# Side-chain replacements in a nanobody against a Flavobacteriaceae RNA-binding protein

Target, an RNA-binding protein from a Flavobacteriaceae bacterium (possibly one domain of it): MTKNYKIKKVSSVIKDIINQEQLIDGINNIKVINSWKKIVGKNIISYTTNMKFINGNLHIKLKSAPLRNELNFNKQNLLNEINEDLKEKIVKKIIFN

Starting nanobody (VHH): QVQLVESGGGLVQAGGSLRLSCAASGRILSKENNGWFRQAPGKEREFVAVVFGSTGGTDYAHSVKGRFTISRDNAKNTVYLQMNSLKPEDTAVYYCAVSNNFLSILEFDYWGQGTQVTVSS

The two are predicted to dock like this:
């Protein structure tokens, strides 16, 4: 009974840790997308055809090549602005397609 | 104290040309996004053209592409809009705007008073 109880408790703790990490990843996805929208404003959002955040990478697709080139030139400044808005370094890289 | 002053508007016949100027004081235009917007009576203000501060790339609204050209003269701290093949639907008040390139991407912080362009048929 004592051995089996300890083994079951450790397994339950591991499952709780995994579930918490999945929830945190989902929350971070929402936070990152909302921070991007806040920082770049309505005009850039209207040019955005696709946006996703996966494994620390923020992928942005724009329907204007000149705008994409301008944002890509400034991507480190944008990255810093997003992570400062989030108050933690959640975004590792911004990728413009 | 930033001021943007548009000039070059007026009355022109359809098919004609105008060149708008936007002179800036209290701010250097060469590293910032410089844009033109317009507002026709009873309509919302709409984007016309932009020259980007970092790359110098330009972009245009579909309705003016091929007819309008934005340019910048850094020595004069002035941005221009060359408008060719003008149509009655180009009639509007035209506004110059400036934004901070890396903090306010395409969120224009400073606006001029506007210049009227009227295109008669």
């Amino acid at each position: 009974m004592t051995k089996n109880y300890k083994i079951k408790k450790v397994s339950s703790v591991i499952k709780d840790i995994i579930n918490q990490e999945q929830l945190i990843d989902g929350i971070n996805n929402i936070k990152v997308i909302n921070s991007w929208k806040k920082i770049v404003g309505k005009n850039i959002i209207s040019y955005t055809t696709n946006m996703k955040f996966i494994n620390g990478n923020l992928h942005i697709k724009l329907k204007s090549a000149p705008l994409r080139n301008e944002l890509n030139f400034n991507k480190q400044n944008l990255l810093n602005e997003i992570n400062e808005d989030l108050k933690e370094k959640i975004v590792k890289k911004i990728i413009f397609n | 104290q930033v001021q943007l002053v548009e000039s070059g508007g007026g009355l022109v016949q359809a098919g004609g040309s105008l060149r708008l100027s936007c002179a800036a004081s209290g701010r250097i235009l060469s590293k910032e996004n410089n844009g033109w917007f317009r507002q026709a009576p009873g309509k919302e203000r709409e984007f016309v053209a932009v020259v980007f501060g970092s790359t110098g790339g330009t972009d245009y609204a579909h309705s003016v592409k091929g007819r309008f050209t934005i340019s910048r003269d850094n020595a004069k701290n002035t941005v221009y809009l060359q408008m060719n093949s003008l149509k009655p639907e180009d009639t509007a008040v035209y506004y110059c705007a400036v934004s901070n390139n890396f903090l306010s991407i395409l969120e224009f912080d400073y606006w001029g008073q506007g210049t009227q362009v009227t295109v008669s048929s």

The site was largely helical. From the nanobody's CDR2, F52, S54 and T55 gathered around target E70, while D59 reached a target loop at S64. From CDR3, I105 and L106 met the hydrophobic target residues I44, L67 and L71, with E107 alongside at target K42. Residues are numbered sequentially along each chain, not by an antibody scheme.

Every verdict on binding here rests on scoring the interfaces of predicted structures, so neither structures nor outcomes were measured. Each variant was built from and compared with the working design, the best one up to that point.

## S54P

Binder S54 hydrogen-bonded to target E70 and N74, engaged E70 through its backbone as well, and lay against F73. Proline here was predicted to diminish binding severely, and the variant could not be placed reliably on the target. Proline lacks an amide hydrogen and restricts the backbone, so it probably disrupted the loop's grip on E70.

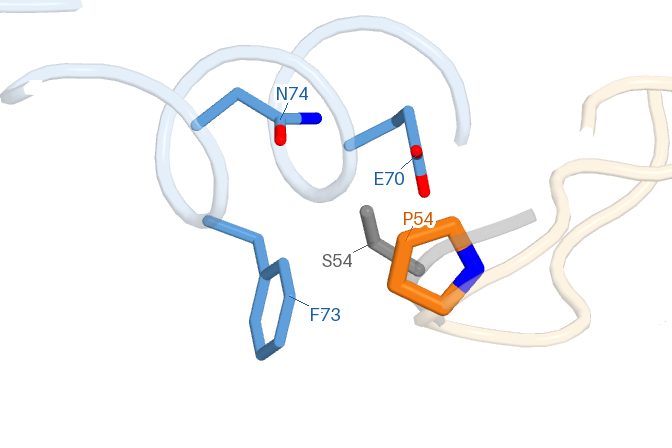
S54P beside target E70, F73 and N74, with the old side chain in gray, the new one in orange and target residues in blue. Here and below, any dashes link polar atoms that lie close in one sampled model; some don't hold up in repeat predictions, and the text doesn't count them.

## F52K

The ring of binder F52 covered target P66, L67 and E70. Its replacement by lysine was computed to be highly unfavorable, leaving no trustworthy model of the complex. Although lysine might have paired with E70, a flexible, charged chain was probably poor cover for the nonpolar P66 and L67.

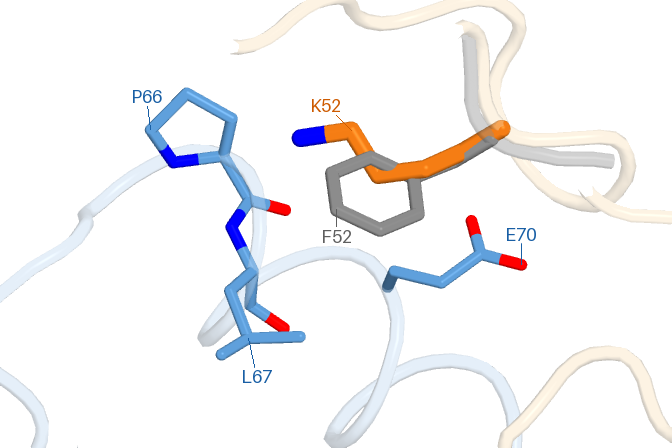
F52K near target P66, L67 and E70, with the variant laid onto the earlier design's pose.

## T55S + N101H + F102V + L103Y

Binder T55 hydrogen-bonded to target E70 and rested against E70 and F73. In CDR3, N101 grazed target E70 and N74, F102 lay against N77, and L103 brushed E81. The combination was inferior by the score.

Y103 spread across target N74, N77, L78 and E81, but H101 made no lasting contact and V102 only skimmed N74. S55 kept the hydrogen bonds while losing F73, as might be expected without threonine's methyl group. No single replacement could be blamed.

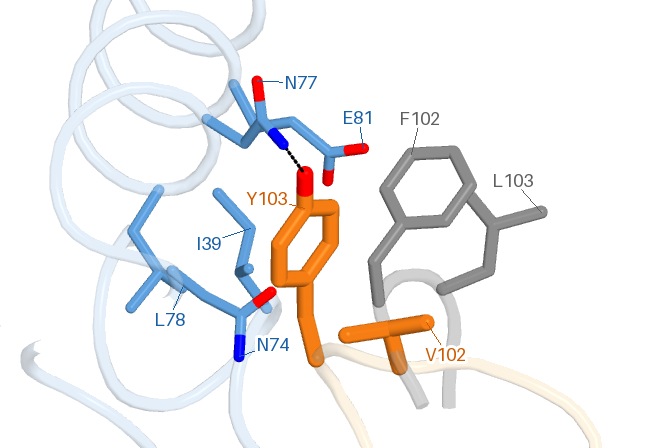
L103Y and F102V near target I39, N74, N77, L78 and E81, with the old binder laid onto the new pose.

## T55Y

Here binder T55, which bonded to target E70 through both backbone and side chain and touched F73, was changed alone. Tyrosine was computed to be unfavorable. It lay across target P66, N69, E70 and F73 and bonded to the backbone of P66, but the hydrogen bonds to E70 were gone. The broader contact apparently did not repay the loss of a snug polar fit.

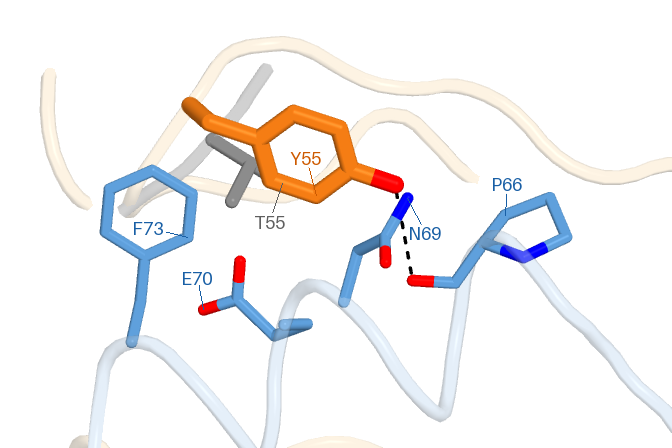
T55Y among target P66, N69, E70 and F73.

## D109N

Binder D109, in CDR3, had no persistent contact with the target. Neutralizing it left predicted binding essentially unchanged. N109 also stayed clear, and binder F102 lost its contact with target N77, suggesting that neither this charge nor that contact mattered much. The replacement was not retained.

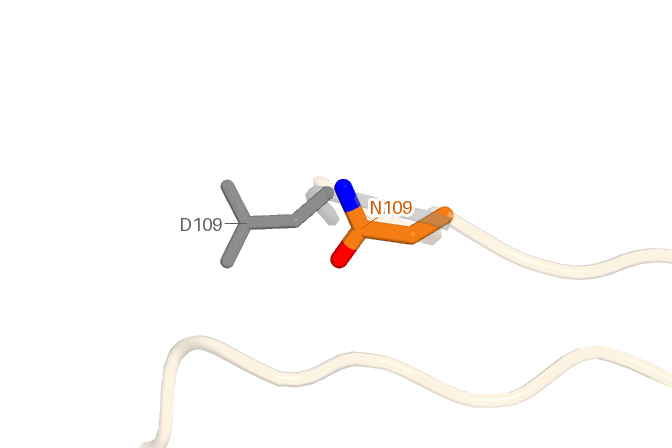
D109N, with no target residue close enough to be drawn.

## F52H

Histidine put a smaller, more polar ring in place of binder F52, which lay over target P66, L67 and E70. The variant was inferior by the score. H52 met the same residues, and binder I105 gained contact with E70, so no contact had obviously gone missing. Taken with lysine, the result suggested that this patch preferred a nonpolar partner.

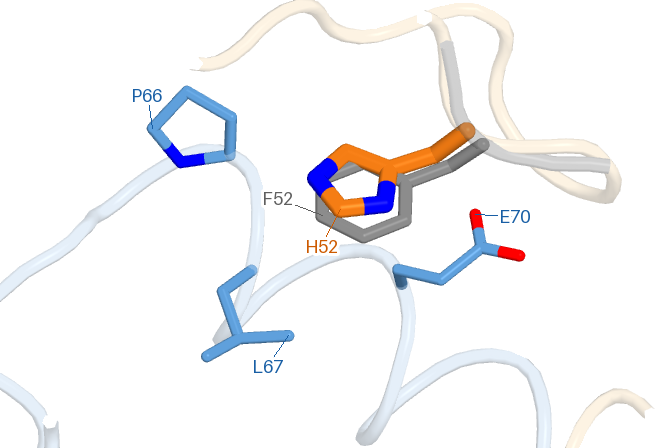
F52H against target P66, L67 and E70.

## T58P + D59N + F102Y + L103P

Binder T58 grazed target P66, D59 hydrogen-bonded to S64, F102 touched N77, and L103 just reached E81. Replacing them together was predicted to diminish binding sharply, and no dependable binding arrangement emerged. A proline in each of two binding loops could have distorted them, but this could not be separated from the other changes.

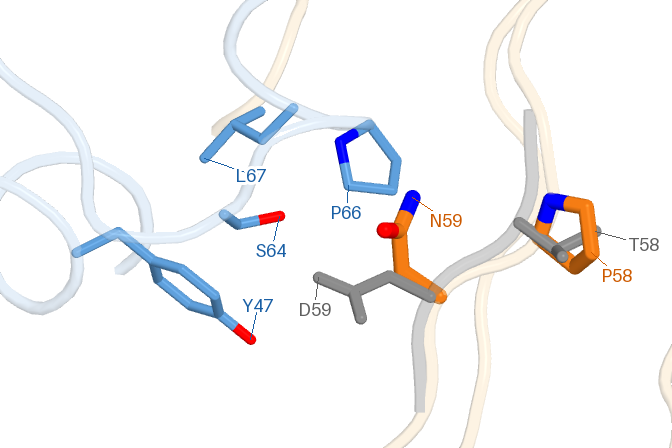
D59N and T58P near target Y47, S64, P66 and L67, with the variant laid onto the earlier design's pose.

## I28T + K31T + S99D + F102P

Binder I28 and K31 in CDR1 and S99 in CDR3 had no stable target partners, whereas F102 lay against target N77. The variant was comparable by the score and was set aside. None of the new residues held a contact, and binder L106 lost target L67. The ring at binder position 102 thus seemed dispensable, at least in this combination.

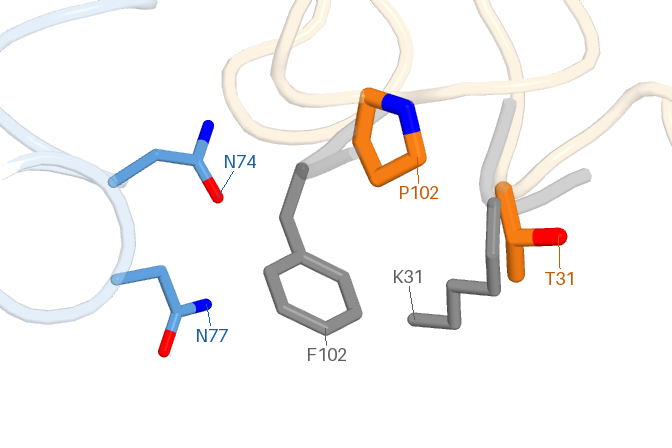
F102P and K31T, with target N74 and N77 drawn.

## L106F

Binder L106 nestled against target N43, I44 and L67, with a backbone hydrogen bond to N43. Phenylalanine was computed to be roughly neutral. F106 kept the side-chain contacts and added target Y47, but gave up the hydrogen bond, and the two effects may have canceled. Leucine remained in the working design.

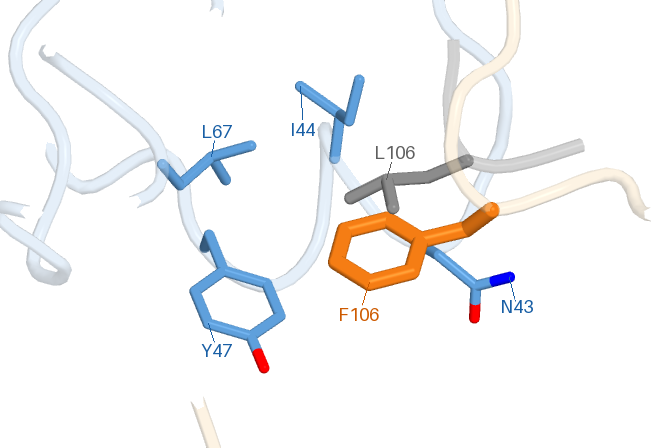
L106F among target N43, I44, Y47 and L67.

## N100T

Binder N100, in CDR3, made no sustained contact with the target. Threonine in its place was predicted to boost binding, and the variant became the working design.

T100 did not hold a contact either, but further along the loop, binder L103 now met target I39, S104 met V40, and I105 met L67. The β-branched threonine may have shaped CDR3 so that these residues settled onto hydrophobic target surface.

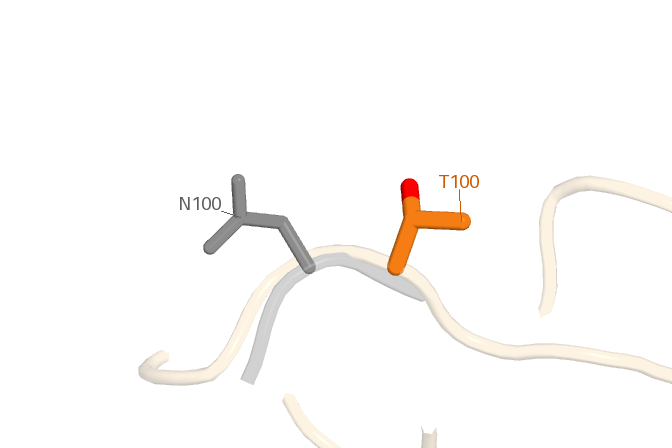
N100T, with no target residue near enough to be shown.

## S54L

The hydroxyl of binder S54 bonded to target E70 and N74, its backbone bonded to E70, and the residue touched F73. Exchanging it for leucine was computed to be favorable, and L54 was carried forward.

The backbone bond survived, the new side chain lay against target E70, F73 and N74, and the backbone of binder F102 gained a hydrogen bond to N74. Nonpolar cover beside F73 was probably worth more than the hydroxyl. Unlike proline, leucine supplied it while preserving the backbone amide.

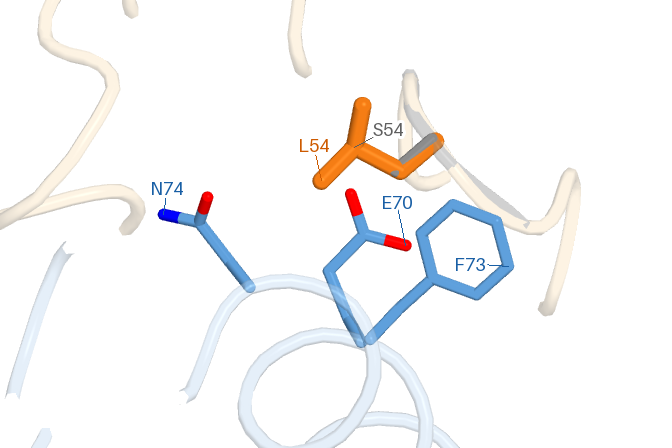
S54L beside target E70, F73 and N74.

## E32D

Binder E32, in CDR1, had no regular partner on the target. Shortening it to aspartate made no appreciable difference to the score. D32 kept the charge and likewise stayed off the interface, which probably explained the indifference. The working design was left as it was.

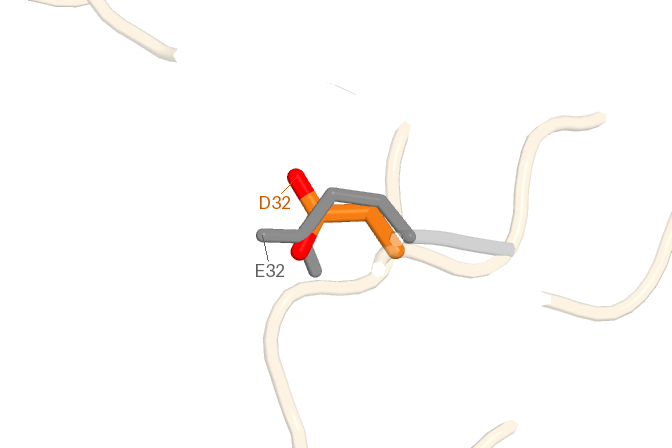
E32D, with no target residue within drawing distance.

## D59W + L103K + I105V + E107D

In the working design, binder D59 bonded to target S64 and touched P66. L103 lay along target I39, N77, L78 and E81, and I105 against L67, E70 and L71. E107 touched target G41 and hydrogen-bonded to N43 and to the backbone of K42 and N43. This set was predicted to diminish binding.

W59 covered target Y47, S64, P66 and L67 without the hydrogen bond, and K103 formed a salt bridge with E81. However, V105 retained only L71, and D107 only a bond to N43. Shortening these two side chains may have outweighed the gains, although the individual effects were unresolved.

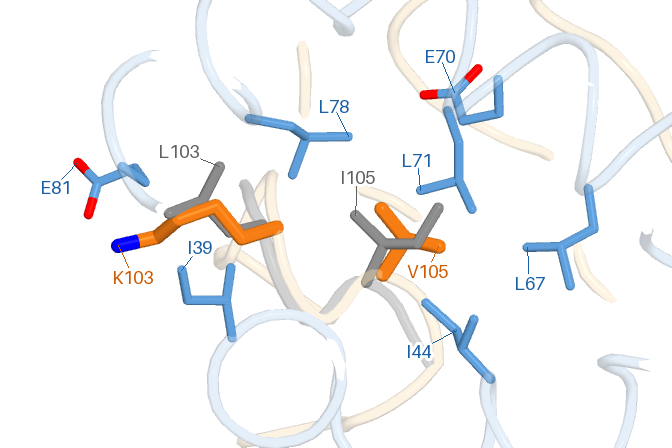
L103K and I105V near target I39, I44, L67, E70, L71, L78 and E81.

## D59N

This replacement removed the charge of binder D59, which bonded to target S64 and touched P66, while preserving its size. It was computed to be strongly unfavorable. N59 still bonded to S64, no longer touched P66, and both touched and bonded to target Y47.

These contacts did not explain so large a drop. The carboxylate may have mattered, although the preceding variant also lacked it and suffered less.

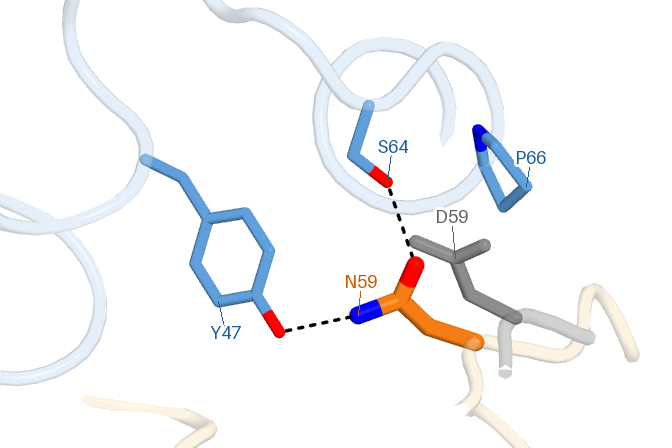
D59N beside target Y47, S64 and P66.

## F52Y + L54Y + G57D + S104T

Binder F52 covered target P66, L67 and E70, while L54 lay against E70, F73 and N74. G57 had no steady partner, and S104 touched target V40. By the score, the variant was far inferior.

Both tyrosines and T104 kept their predecessors' contacts, and D57 touched target P66 and bonded to N69, while binder T55 lost target F73. Crowding in CDR2 or a new negative charge near E70 might have contributed, but the contacts offered no clear explanation.

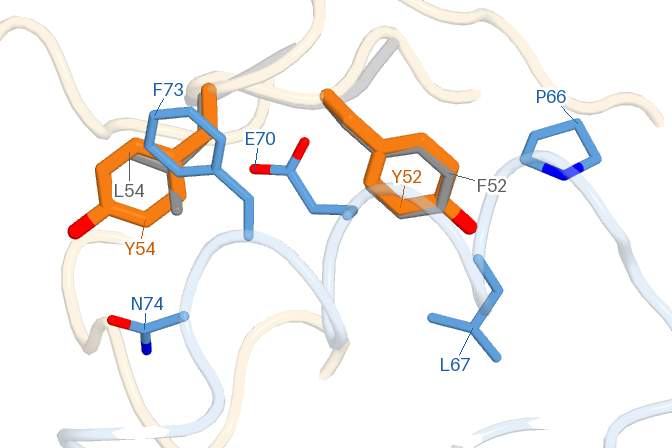
L54Y and F52Y against target P66, L67, E70, F73 and N74.

## G53Y + I105N + L106Y + E107D

Binder G53 skimmed target E70. I105 and L106 together covered target N43, I44, Y47, L67, E70 and L71, and E107 bonded to K42 and N43. A steep loss of binding was predicted, with no credible placement of the nanobody. Making the hydrophobic CDR3 pair more polar was a plausible cause, though untested apart from the other replacements.

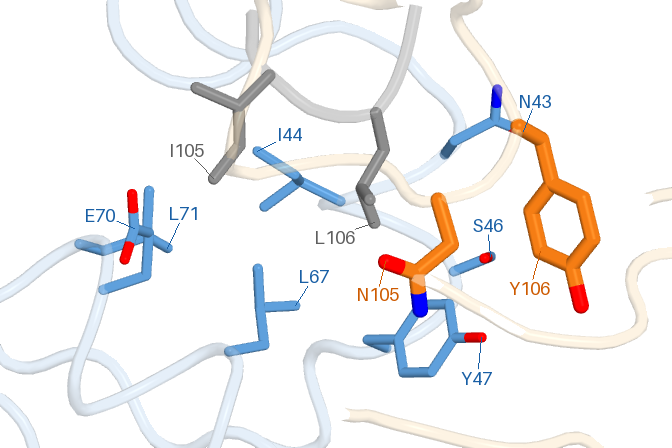
I105N and L106Y near target N43, I44, S46, Y47, L67, E70 and L71, with the variant laid onto the earlier design's pose.

## I105L

Binder I105 fitted against target L67, E70 and L71. Its isomer leucine was computed to be unfavorable, despite reaching the same residues. With size and hydrophobicity nearly constant, shape was the likely difference: isoleucine branches closer to the backbone and may have filled this space more closely.

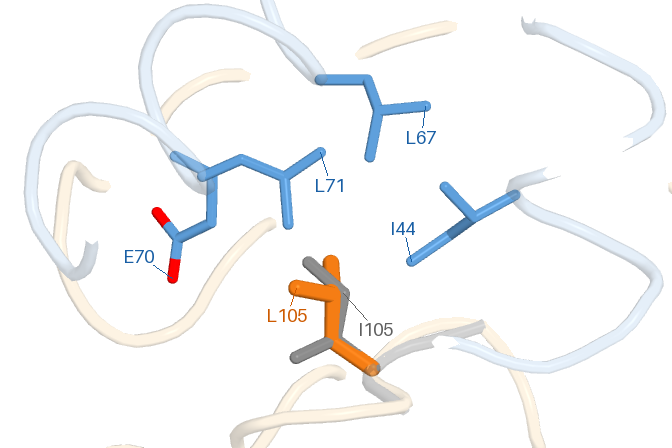
I105L among target I44, L67, E70 and L71.

## E32D + N33T + L103V + S104K

In CDR1, binder E32 stood clear of the target and N33 grazed target E70. In CDR3, L103 touched target I39, N77, L78 and E81, and S104 touched V40. The variant was superior by the score and became the working design.

Neither D32 nor T33 held a contact. V103 kept target I39, L78 and E81, though both it and binder F102 lost N77. K104 lay against target I39 as well as V40, presumably using the nonpolar stem of its side chain. E32D had been neutral alone, pointing to the other replacements without singling one out.

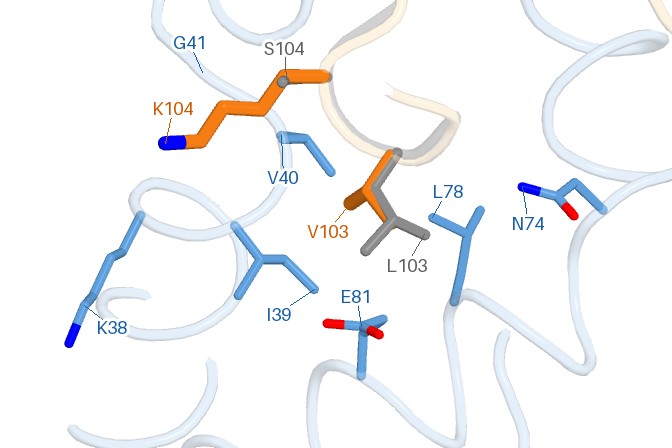
L103V and S104K near target K38, I39, V40, G41, N74, L78 and E81.

## G53R

Binder G53 made only glancing contact with target E70. Arginine was predicted neither to boost nor to diminish binding noticeably, and was not kept. R53 also merely brushed E70, with no salt bridge, while binder E107 lost contact with target G41. Placing an opposite charge nearby was apparently not enough to form a useful pair.

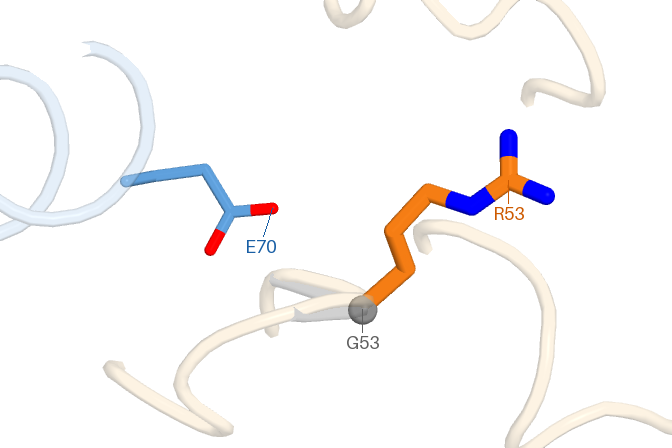
G53R beside target E70.

## The final design and the target's preferences

The best design overall carried E32D + N33T + S54L + N100T + L103V + S104K. It was far superior to the starting nanobody by the score, and its interface was predicted with confidence.

Final sequence: QVQLVESGGGLVQAGGSLRLSCAASGRILSKDTNGWFRQAPGKEREFVAVVFGLTGGTDYAHSVKGRFTISRDNAKNTVYLQMNSLKPEDTAVYYCAVSTNFVKILEFDYWGQGTQVTVSS

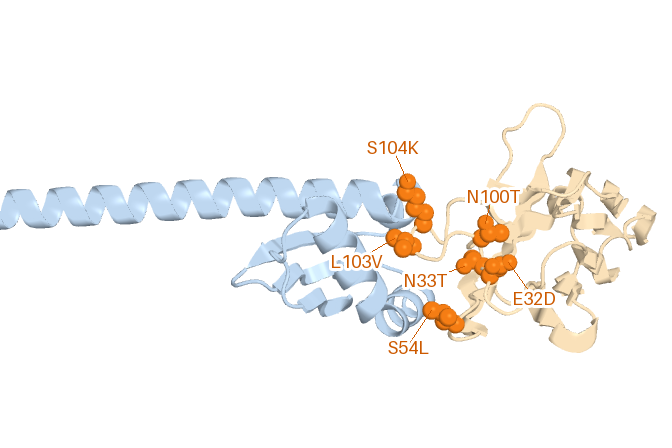
The whole final complex, with the target in pale blue, the binder in pale orange and side chains that differ from the start as orange spheres.

In CDR2, the predictions favored a nonpolar ring at binder position 52 over target P66 and L67, and leucine at 54 beside target F73, with its backbone free to bond to E70. They also favored a compact threonine at 55, bonded to target E70, and aspartate at 59, bonded to S64.

In CDR3, they favored isoleucine at 105 against target L67 and L71, and accepted leucine or phenylalanine at 106 against I44 and Y47. Threonine at 100 appeared to help indirectly. V103 and K104 covered target I39, V40 and L78, and E107 reached the backbone of K42 and N43, but the evidence for these binder residues came only from combined replacements.

The predictions argued against proline at binder position 54, lysine or histidine at 52, tyrosine at 55, asparagine at 59 and leucine at 105. Additional contacts alone were no guarantee of a better score. Overall, the models favored closely fitted nonpolar cover of the target's helices, with the hydrogen bonds to E70 and S64 preserved.